The target is a bacterial nitrite transporter.

Target sequence: MIDHNKYLAGRYLEGGRVWPFVDCYGLVLEVRRDLGLPDWPEWADIRAGDGSMVEVAGKWFPTLTPCEPEEGALIALYQGSEMRHVGVVVRCGASLEAMEITQKQRTICLPLHRLKRRFVRVEYYK

Starting minibinder: NKEERKELEEYVKKGNYGDYTEEDVEIIKKKIKKAKKNGGKRDKKRLKRMERTLLIIELAIKLQQ

Predicted starting complex, target first:
């Protein structure tokens, strides 16, 4: 069981991999670590804005298992053909929600169905 | 070294960062101190990331001024 209050303390840092200083993918890794899931590569040199995240996703996501939403799953968020952001599925009471962090906001949680309002395509991986 | 610091400065200038404060500096300094006391193979790789994080935050604060 993870402590959602921990993640509220997150501070956005592009390329960040040291809690509480994380970017979108750094948050995914921290939640996975707290859930006791297997380690994923850190990809510490990627940035969301320079194309490196898209390149890594194109090579690496095919090695993961596509899934339905489940606690700890990575959420891939696309606009058009490009992945723009990632998040992680967390359990909030009896329901699953998306947890994400951005530069303009600290950590937020929202119902999964709201993702389709902001993104054309949403995929889940484990 | 001086060349690595210069590369990091360019990285920070190009990046998107939130507003950091001296409290954030203290958070990461405490993590570094704790990691140095504990030691270990995984701690060595994490320690390097913590030190990079500290430098980035310090540079970002400096650039805000």
């Amino acid at each position: 069981m993870i402590d959602h209050n921990k993640y509220l303390a997150g501070r956005y840092l592009e390329g960040g991999r040291v809690w509480p200083f994380v970017d979108c993918y750094g948050l995914v890794l921290e939640v996975r670590r707290d859930l006791g899931l297997p380690d994923w590569p850190e990809w510490a040199d990627i940035r969301a804005g320079d194309g490196s995240m898209v390149e890594v996703a194109g090579k690496w996501f095919p090695t993961l298992t596509p899934c339905e939403p489940e606690e700890g799953a990575l959420i891939a968020l696309y606009q058009g053909s490009e992945m723009r952001h990632v998040g992680v599925v967390v359990r909030c009471g009896a329901s699953l929600e998306a947890m994400e962090i951005t530069q303009k906001q600290r950590t937020i949680c929202l119902p999964l169905h709201r993702l389709k309002r902001r993104f054309v395509r949403v995929e889940y991986y484990k | 070294n001086k060349e690595e610091r210069k590369e990091l400065e360019e990285y920070v200038k190009k990046g998107n960062y939130g507003d950091y404060t001296e409290e954030d500096v203290e958070i990461i300094k405490k993590k570094i101190k704790k990691a140095k006391k504990n030691g270990g193979k995984r701690d060595k790789k994490r320690l390097k990331r913590m030190e990079r994080t500290l430098l980035i935050i310090e540079l970002a604060i400096k650039l805000q001024q």

Every structure and outcome here is predicted, and none comes from a measurement.

Q: In the starting binder, Y11 hydrogen-bonds to the backbone of target E14 and rests against R47, while the binder's R46 only grazes the target and Q64 has no lasting contact. How do Y11→E, R46→K and Q64→N affect binding?

A: Predicted binding is about the same, so the starting design remains the parent sequence. E11 forms a salt bridge with target R47, which may make up for the lost tyrosine contacts. K46 and N64 find no steady partner.

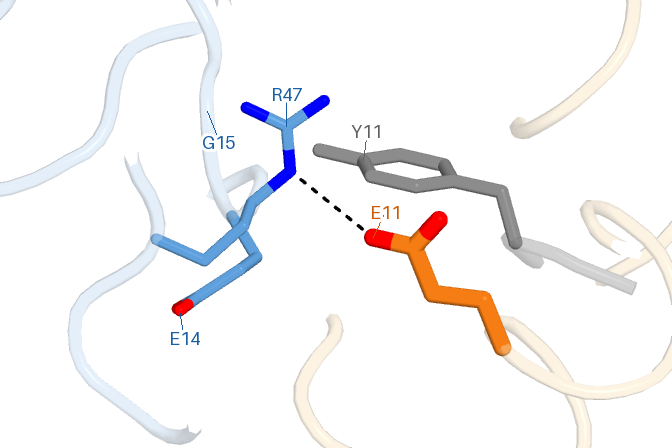
Y11→E beside target E14 and R47, with the old side chain gray, the new one orange and target residues blue. In every panel, a dashed line is a polar contact in that particular model; the text counts only contacts that most of the models share.

Q: Binder Y20 bonds to the backbone of target Y12 and, like binder I57, leans on target F21. Binder M50 sits against target V18. True or false: Y20→W, M50→T and I57→F make a weaker binder.

A: True, it is predicted to be far weaker. The variant cannot be placed reliably on the target. Larger rings may crowd F21, but no single mutation can be blamed.

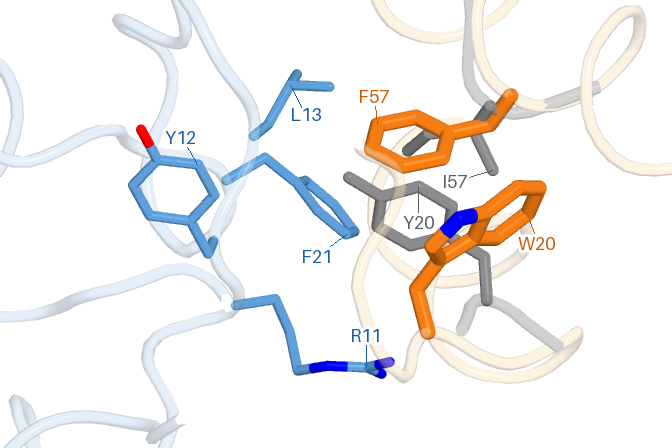
Y20→W and I57→F laid onto the parent's pose, near target R11, Y12, L13 and F21.

Q: Binder G15 has no steady contact, R49 touches target V18 and pairs with E42, and T53 meets target F21. Do G15→Q, R49→Q and T53→I favour binding or disfavour it?

A: They strongly favour predicted binding, and this variant becomes the parent sequence. Q15 hydrogen-bonds to target E14 and, through its backbone, Q103. Q49 hydrogen-bonds to target E42, and I53 nestles against target L13, V18 and F21. Binder Y17 also gains a bond to the E14 backbone. Isoleucine plausibly suits that greasy patch better than polar threonine, though this trial cannot divide the credit.

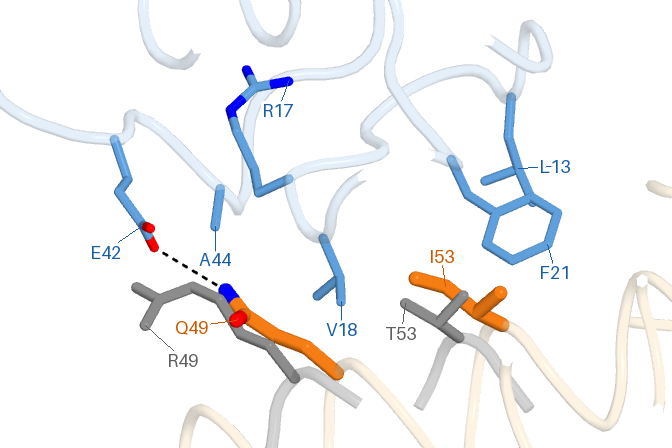
R49→Q and T53→I with target L13, V18, F21 and E42.

Q: Binder Q15, in helix 1, reaches target E14 with its side chain. Does Q15→S weaken or strengthen binding?

A: It weakens predicted binding. S15 keeps the backbone bond to target Q103 but loses E14, probably because serine is too short.

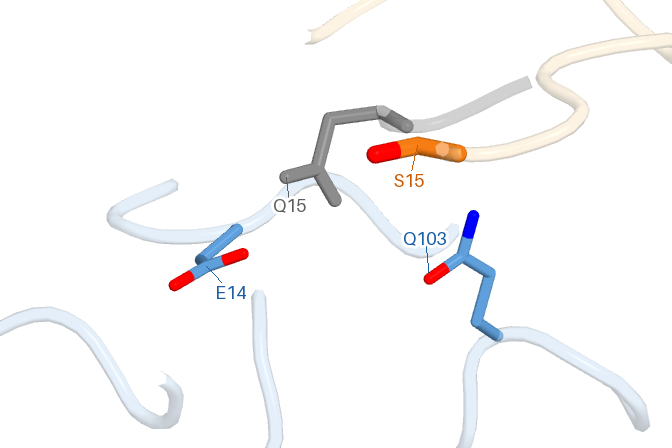
Q15→S with target E14 and Q103.

Q: Binder D24, in helix 2, lies against target R11 and F21 and forms a salt bridge with the arginine. What is the effect of D24→G?

A: Predicted binding suffers badly. G24 only brushes F21, and binder Y11, Q15 and Y17 lose their bonds to target E14. Losing the charge pair, perhaps along with some helix stability, seems to unsettle the wider interface.

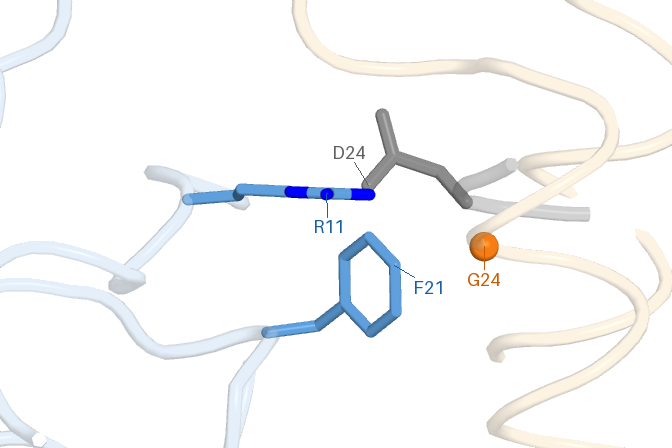
D24→G with target R11 and F21.

Q: Binder loop residue D19 holds target R106 through a salt bridge and a backbone hydrogen bond. True or false: D19→G makes a weaker binder.

A: False; computed binding barely shifts, and the parent sequence stays. G19 has no stable contact, which suggests that the R106 pairing adds little.

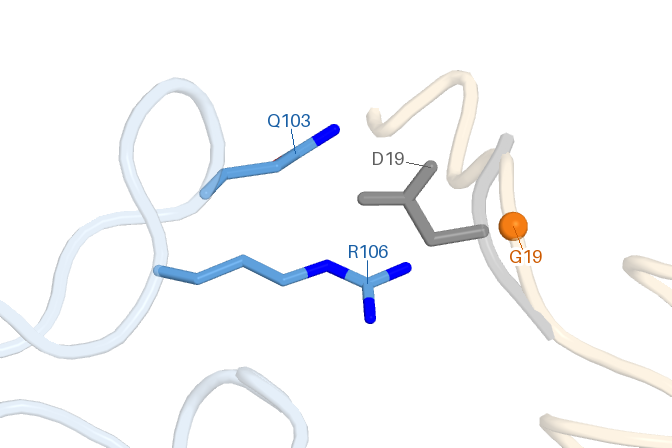
D19→G with target Q103 and R106.

Q: Binder I27 rests on target P20 and F21, and I56 on target L13. Binder R46 now bonds to the target's R17 backbone, touches V18 and pairs with E42, close to the like-charged R33. Do I27→Q, R46→K and I56→T favour binding or disfavour it?

A: They strongly disfavour it in the prediction. Q27 keeps P20 but loses F21, T56 still touches L13, and K46 retains R17 and E42. Putting polar groups on hydrophobic surface is a likely cost.

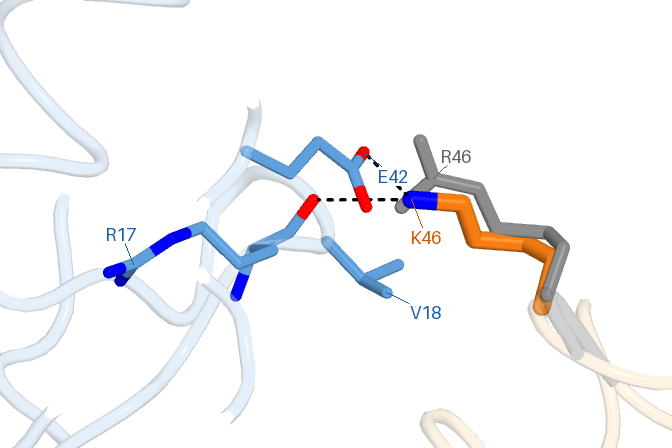
R46→K with target R17, V18 and E42.

Q: Binder E3 has no steady partner, Q49 bonds to target E42, and I53 covers target L13, V18 and F21. Do E3→K, Q49→R and I53→T weaken or strengthen binding?

A: They weaken modelled binding. R49 regains its salt bridge with E42, but T53 and binder R46 both lose V18. The restored charge pair apparently cannot make up for poorer packing.

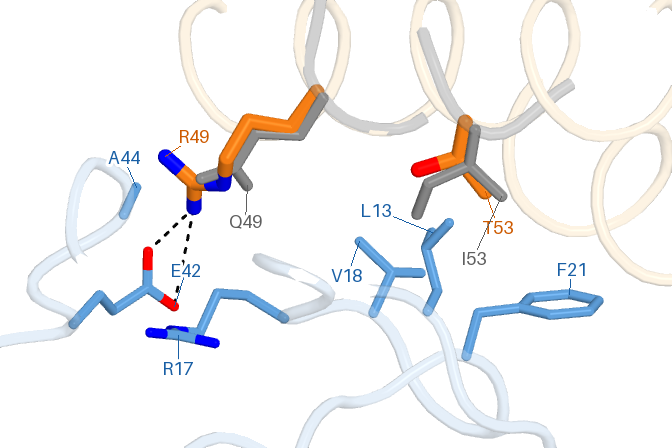
I53→T and Q49→R with target L13, V18, F21 and E42.

Q: On the binder's helix 3, R46 engages target R17, V18 and E42, R52 sits near the positive target R47, and I57 touches target F21. How do R46→P, R52→K and I57→F affect binding?

A: Binding is expected to suffer greatly. P46 loses the arginine's contacts, K52 only skims target I46, and F57 still meets F21. Binder Q15 and Y17 also let go of target E14. Proline may distort the helix, though the bulkier F57 could matter too.

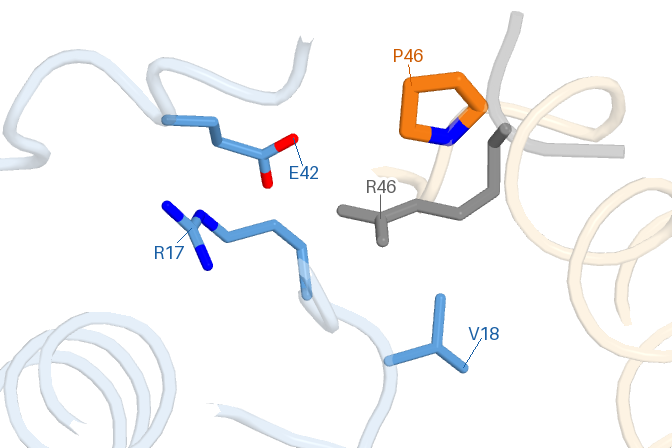
R46→P with target R17, V18 and E42.

Q: Binder N16 bonds through its backbone to target Q103. Its neighbour Y17 lies on target L13 and Q103 and bonds to the E14 backbone, while binder Q49 bonds to target E42. True or false: N16→Y, Y17→F and Q49→M make a weaker binder.

A: True, predicted binding drops. Y16 keeps the backbone bond, but F17 and M49 make only glancing contact. The missing hydroxyl and amide probably matter, since their hydrogen bonds go with them.

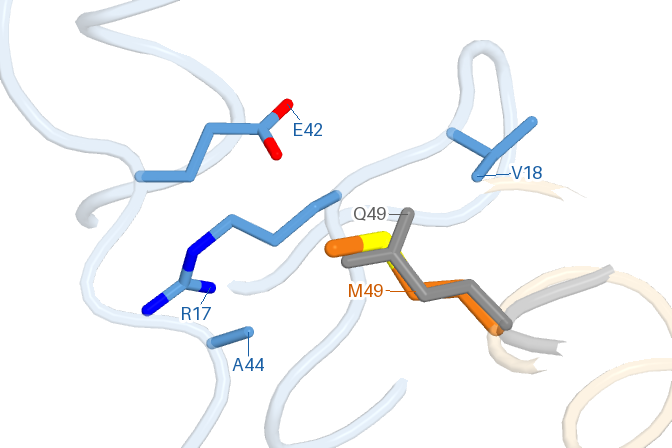
Q49→M with target R17, V18, E42 and A44.

Q: Binder R46 holds target R17, V18 and E42, R52 lies near target R47, and I57 meets target F21. Do R46→Y, R52→L and I57→V favour binding or disfavour it?

A: They heavily disfavour predicted binding. No dependable bound arrangement emerges, so there are no new contacts to explain why. Losing the salt bridge to E42 is one possibility.

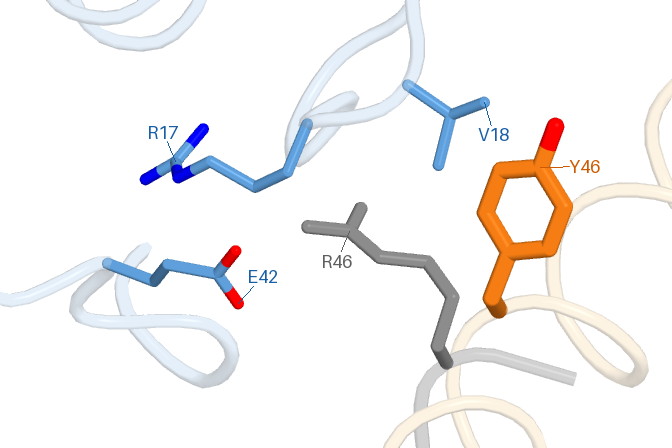
R46→Y with target R17, V18 and E42.

Q: Binder I53 spans target L13, V18 and F21. Does I53→T alone weaken or strengthen binding?

A: It sharply weakens computed binding. T53 keeps L13 and F21 but loses V18, and binder Q15 and Y17 release target E14. This suggests that isoleucine supplied much of the earlier gain. The same reversal cost less alongside E3→K and Q49→R, perhaps cushioned by the R49 salt bridge.

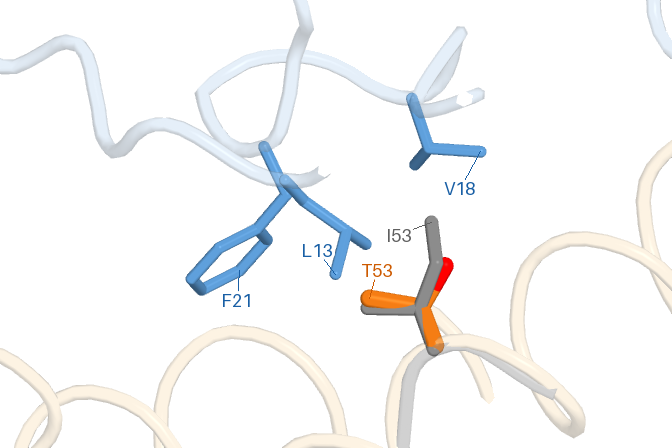
I53→T with target L13, V18 and F21.

Q: Binder I53 meets that same hydrophobic patch with a side chain that branches next to the backbone. What is the effect of I53→L, which moves the branch outward?

A: Predicted binding suffers severely, and the variant has no trustworthy position on the target. Leucine is just as large and similarly greasy, so the site seems to select for shape as well.

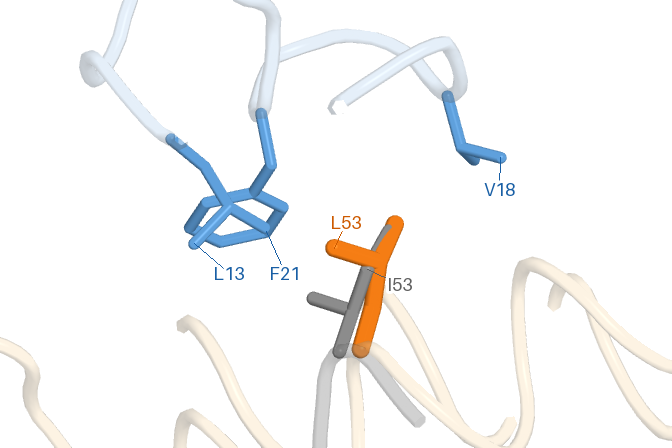
I53→L with target L13, V18 and F21.

Q: In the parent sequence, Y11 hydrogen-bonds to target E14. True or false: Y11→K makes a weaker binder.

A: True, it is modelled as weaker. Despite its opposite charge, K11 hardly reaches E14, and binder Y17 loses its bond to that residue's backbone. The stiffer tyrosine may help organise this edge, although glutamate was tolerated in the first trial's different setting.

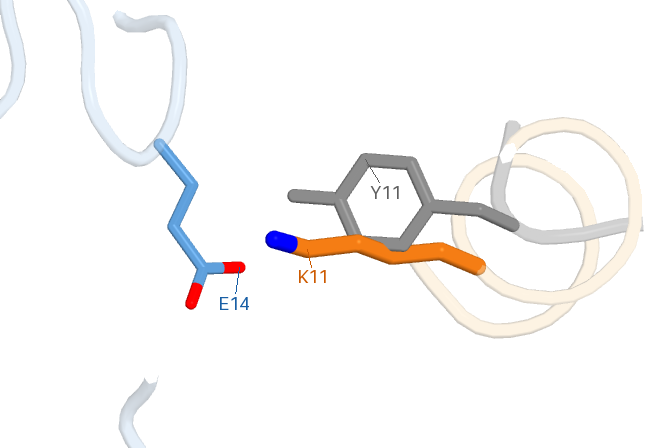
Y11→K with target E14.

Q: Binder Y17 contacts target L13, E14 and Q103, D19 pairs with target R106, and K31 bonds to the backbone of target W19. Do Y17→H, D19→Y and K31→I favour binding or disfavour it?

A: They disfavour predicted binding. H17 makes only a backbone bond to Q103, Y19 finds no lasting partner, and I31 cannot supply lysine's hydrogen bond. Since D19 was dispensable earlier, positions 17 and 31 are the likelier causes.

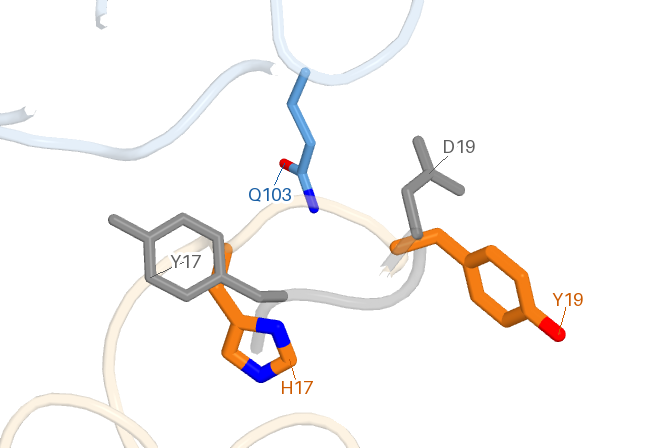
Y17→H and D19→Y near target Q103, with the old binder laid onto the new pose.

Q: Binder D24 pairs with target R11 and touches F21. Does D24→Y weaken or strengthen binding?

A: It weakens modelled binding, though less than glycine did. Y24 still lies against both residues but offers R11 a hydrogen bond in place of a salt bridge. Packing and negative charge each appear to count here.

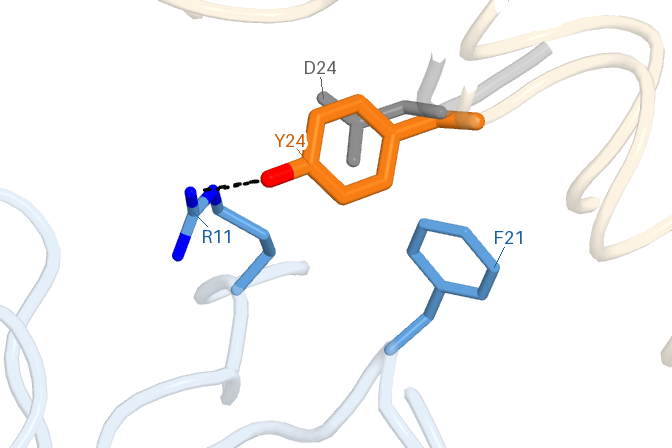
D24→Y with target R11 and F21.

Q: Binder loop residue Y20 bonds to the target's Y12 backbone and leans on F21. How does Y20→L affect binding?

A: Predicted binding is essentially unaltered, and the mutation is not kept. L20 settles against target R11 instead, while binder Y17 picks up target Y12. These gains may offset the losses.

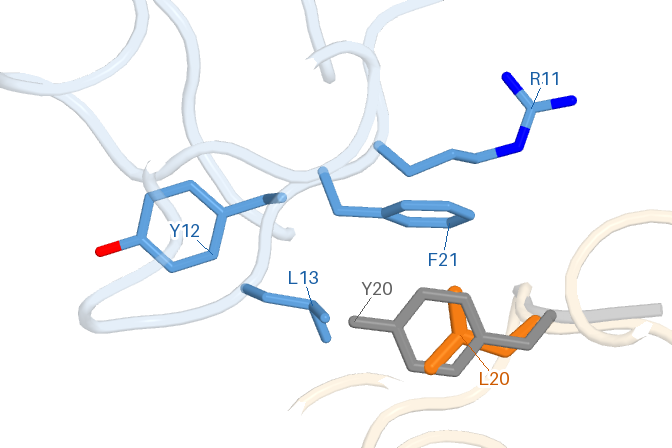
Y20→L with target R11, Y12, L13 and F21.

Q: Binder I57 sits against target F21. True or false: I57→F alone makes a weaker binder.

A: True, and by a large predicted margin. F57 touches target L13 as well as F21, but binder Y11 and Y17 lose bonds to target E14, and N16 loses its bond to target Q103. The ring may nudge the binder out of register, which could also have hurt the earlier combinations containing it.

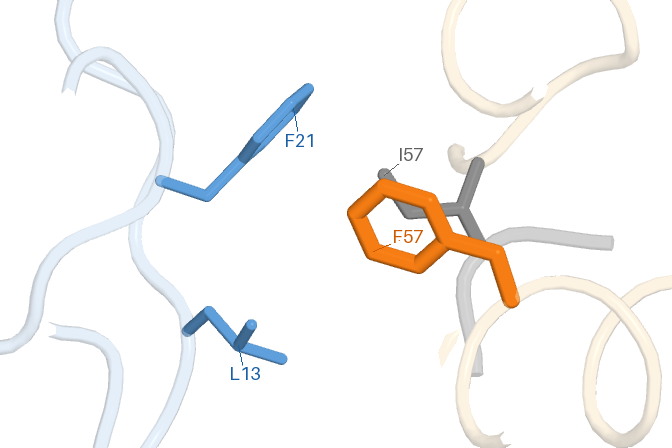
I57→F with target L13 and F21.

Q: Binder R46 bonds to the target's R17 backbone, touches V18 and pairs with E42, with target R33 nearby. Does R46→K alone favour binding or disfavour it?

A: It favours predicted binding and joins the parent sequence. K46 keeps the hydrogen bond and salt bridge, gives up V18, and no longer sits close to R33. Reduced repulsion is the likely benefit. This also points to I27→Q, I56→T or both as the trouble when they accompanied this mutation.

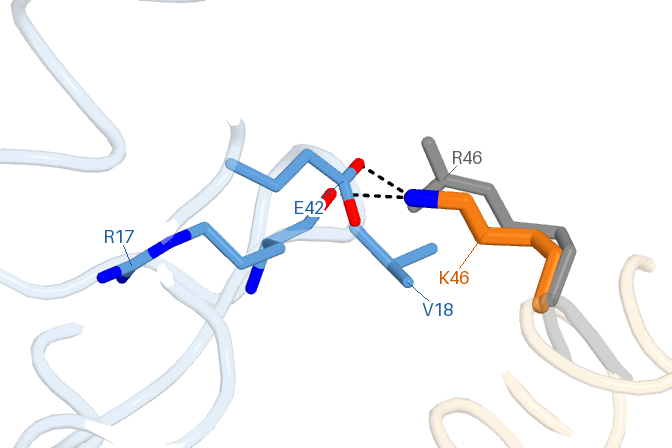
R46→K with target R17, V18 and E42.

The best design overall carries G15→Q, R46→K, R49→Q and T53→I, and is predicted to bind far better than the start.

Final sequence: NKEERKELEEYVKKQNYGDYTEEDVEIIKKKIKKAKKNGGKRDKKKLKQMERILLIIELAIKLQQ

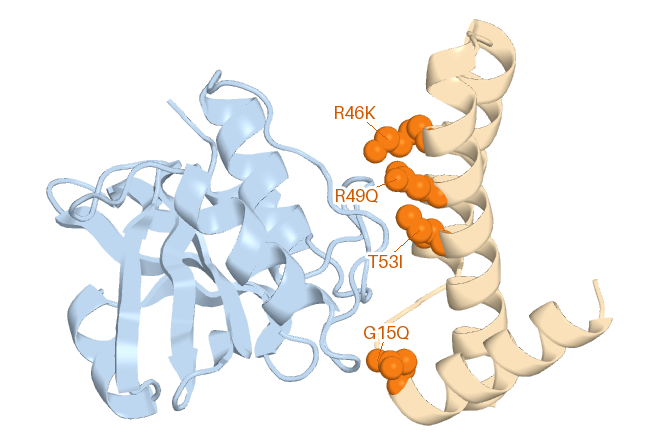
The final complex, with the target pale blue, the binder pale orange and side chains that differ from the start as orange spheres.

The predictions favour a binder that covers the target's hydrophobic L13, V18, P20 and F21 with closely fitting side chains. Isoleucine is preferred at binder positions 53 and 57, with I27, I28, M50 and I56 packing around them. Threonine or leucine at 53 and phenylalanine at 57 are costly, and polar replacements at 27 and 56 are best avoided, at least together.

Around that patch, the predictions favour polar groups with suitable reach and charge: aspartate at binder position 24 for target R11, lysine at 46 for target E42 and the R17 backbone, and binder Y11, Q15 and probably Y17 for target E14. Binder positions 19 and 20 look more forgiving. Above all, they disfavour mutations that disturb the hydrogen bonds to target E14, which often vanish in poorer designs even when the change lies elsewhere.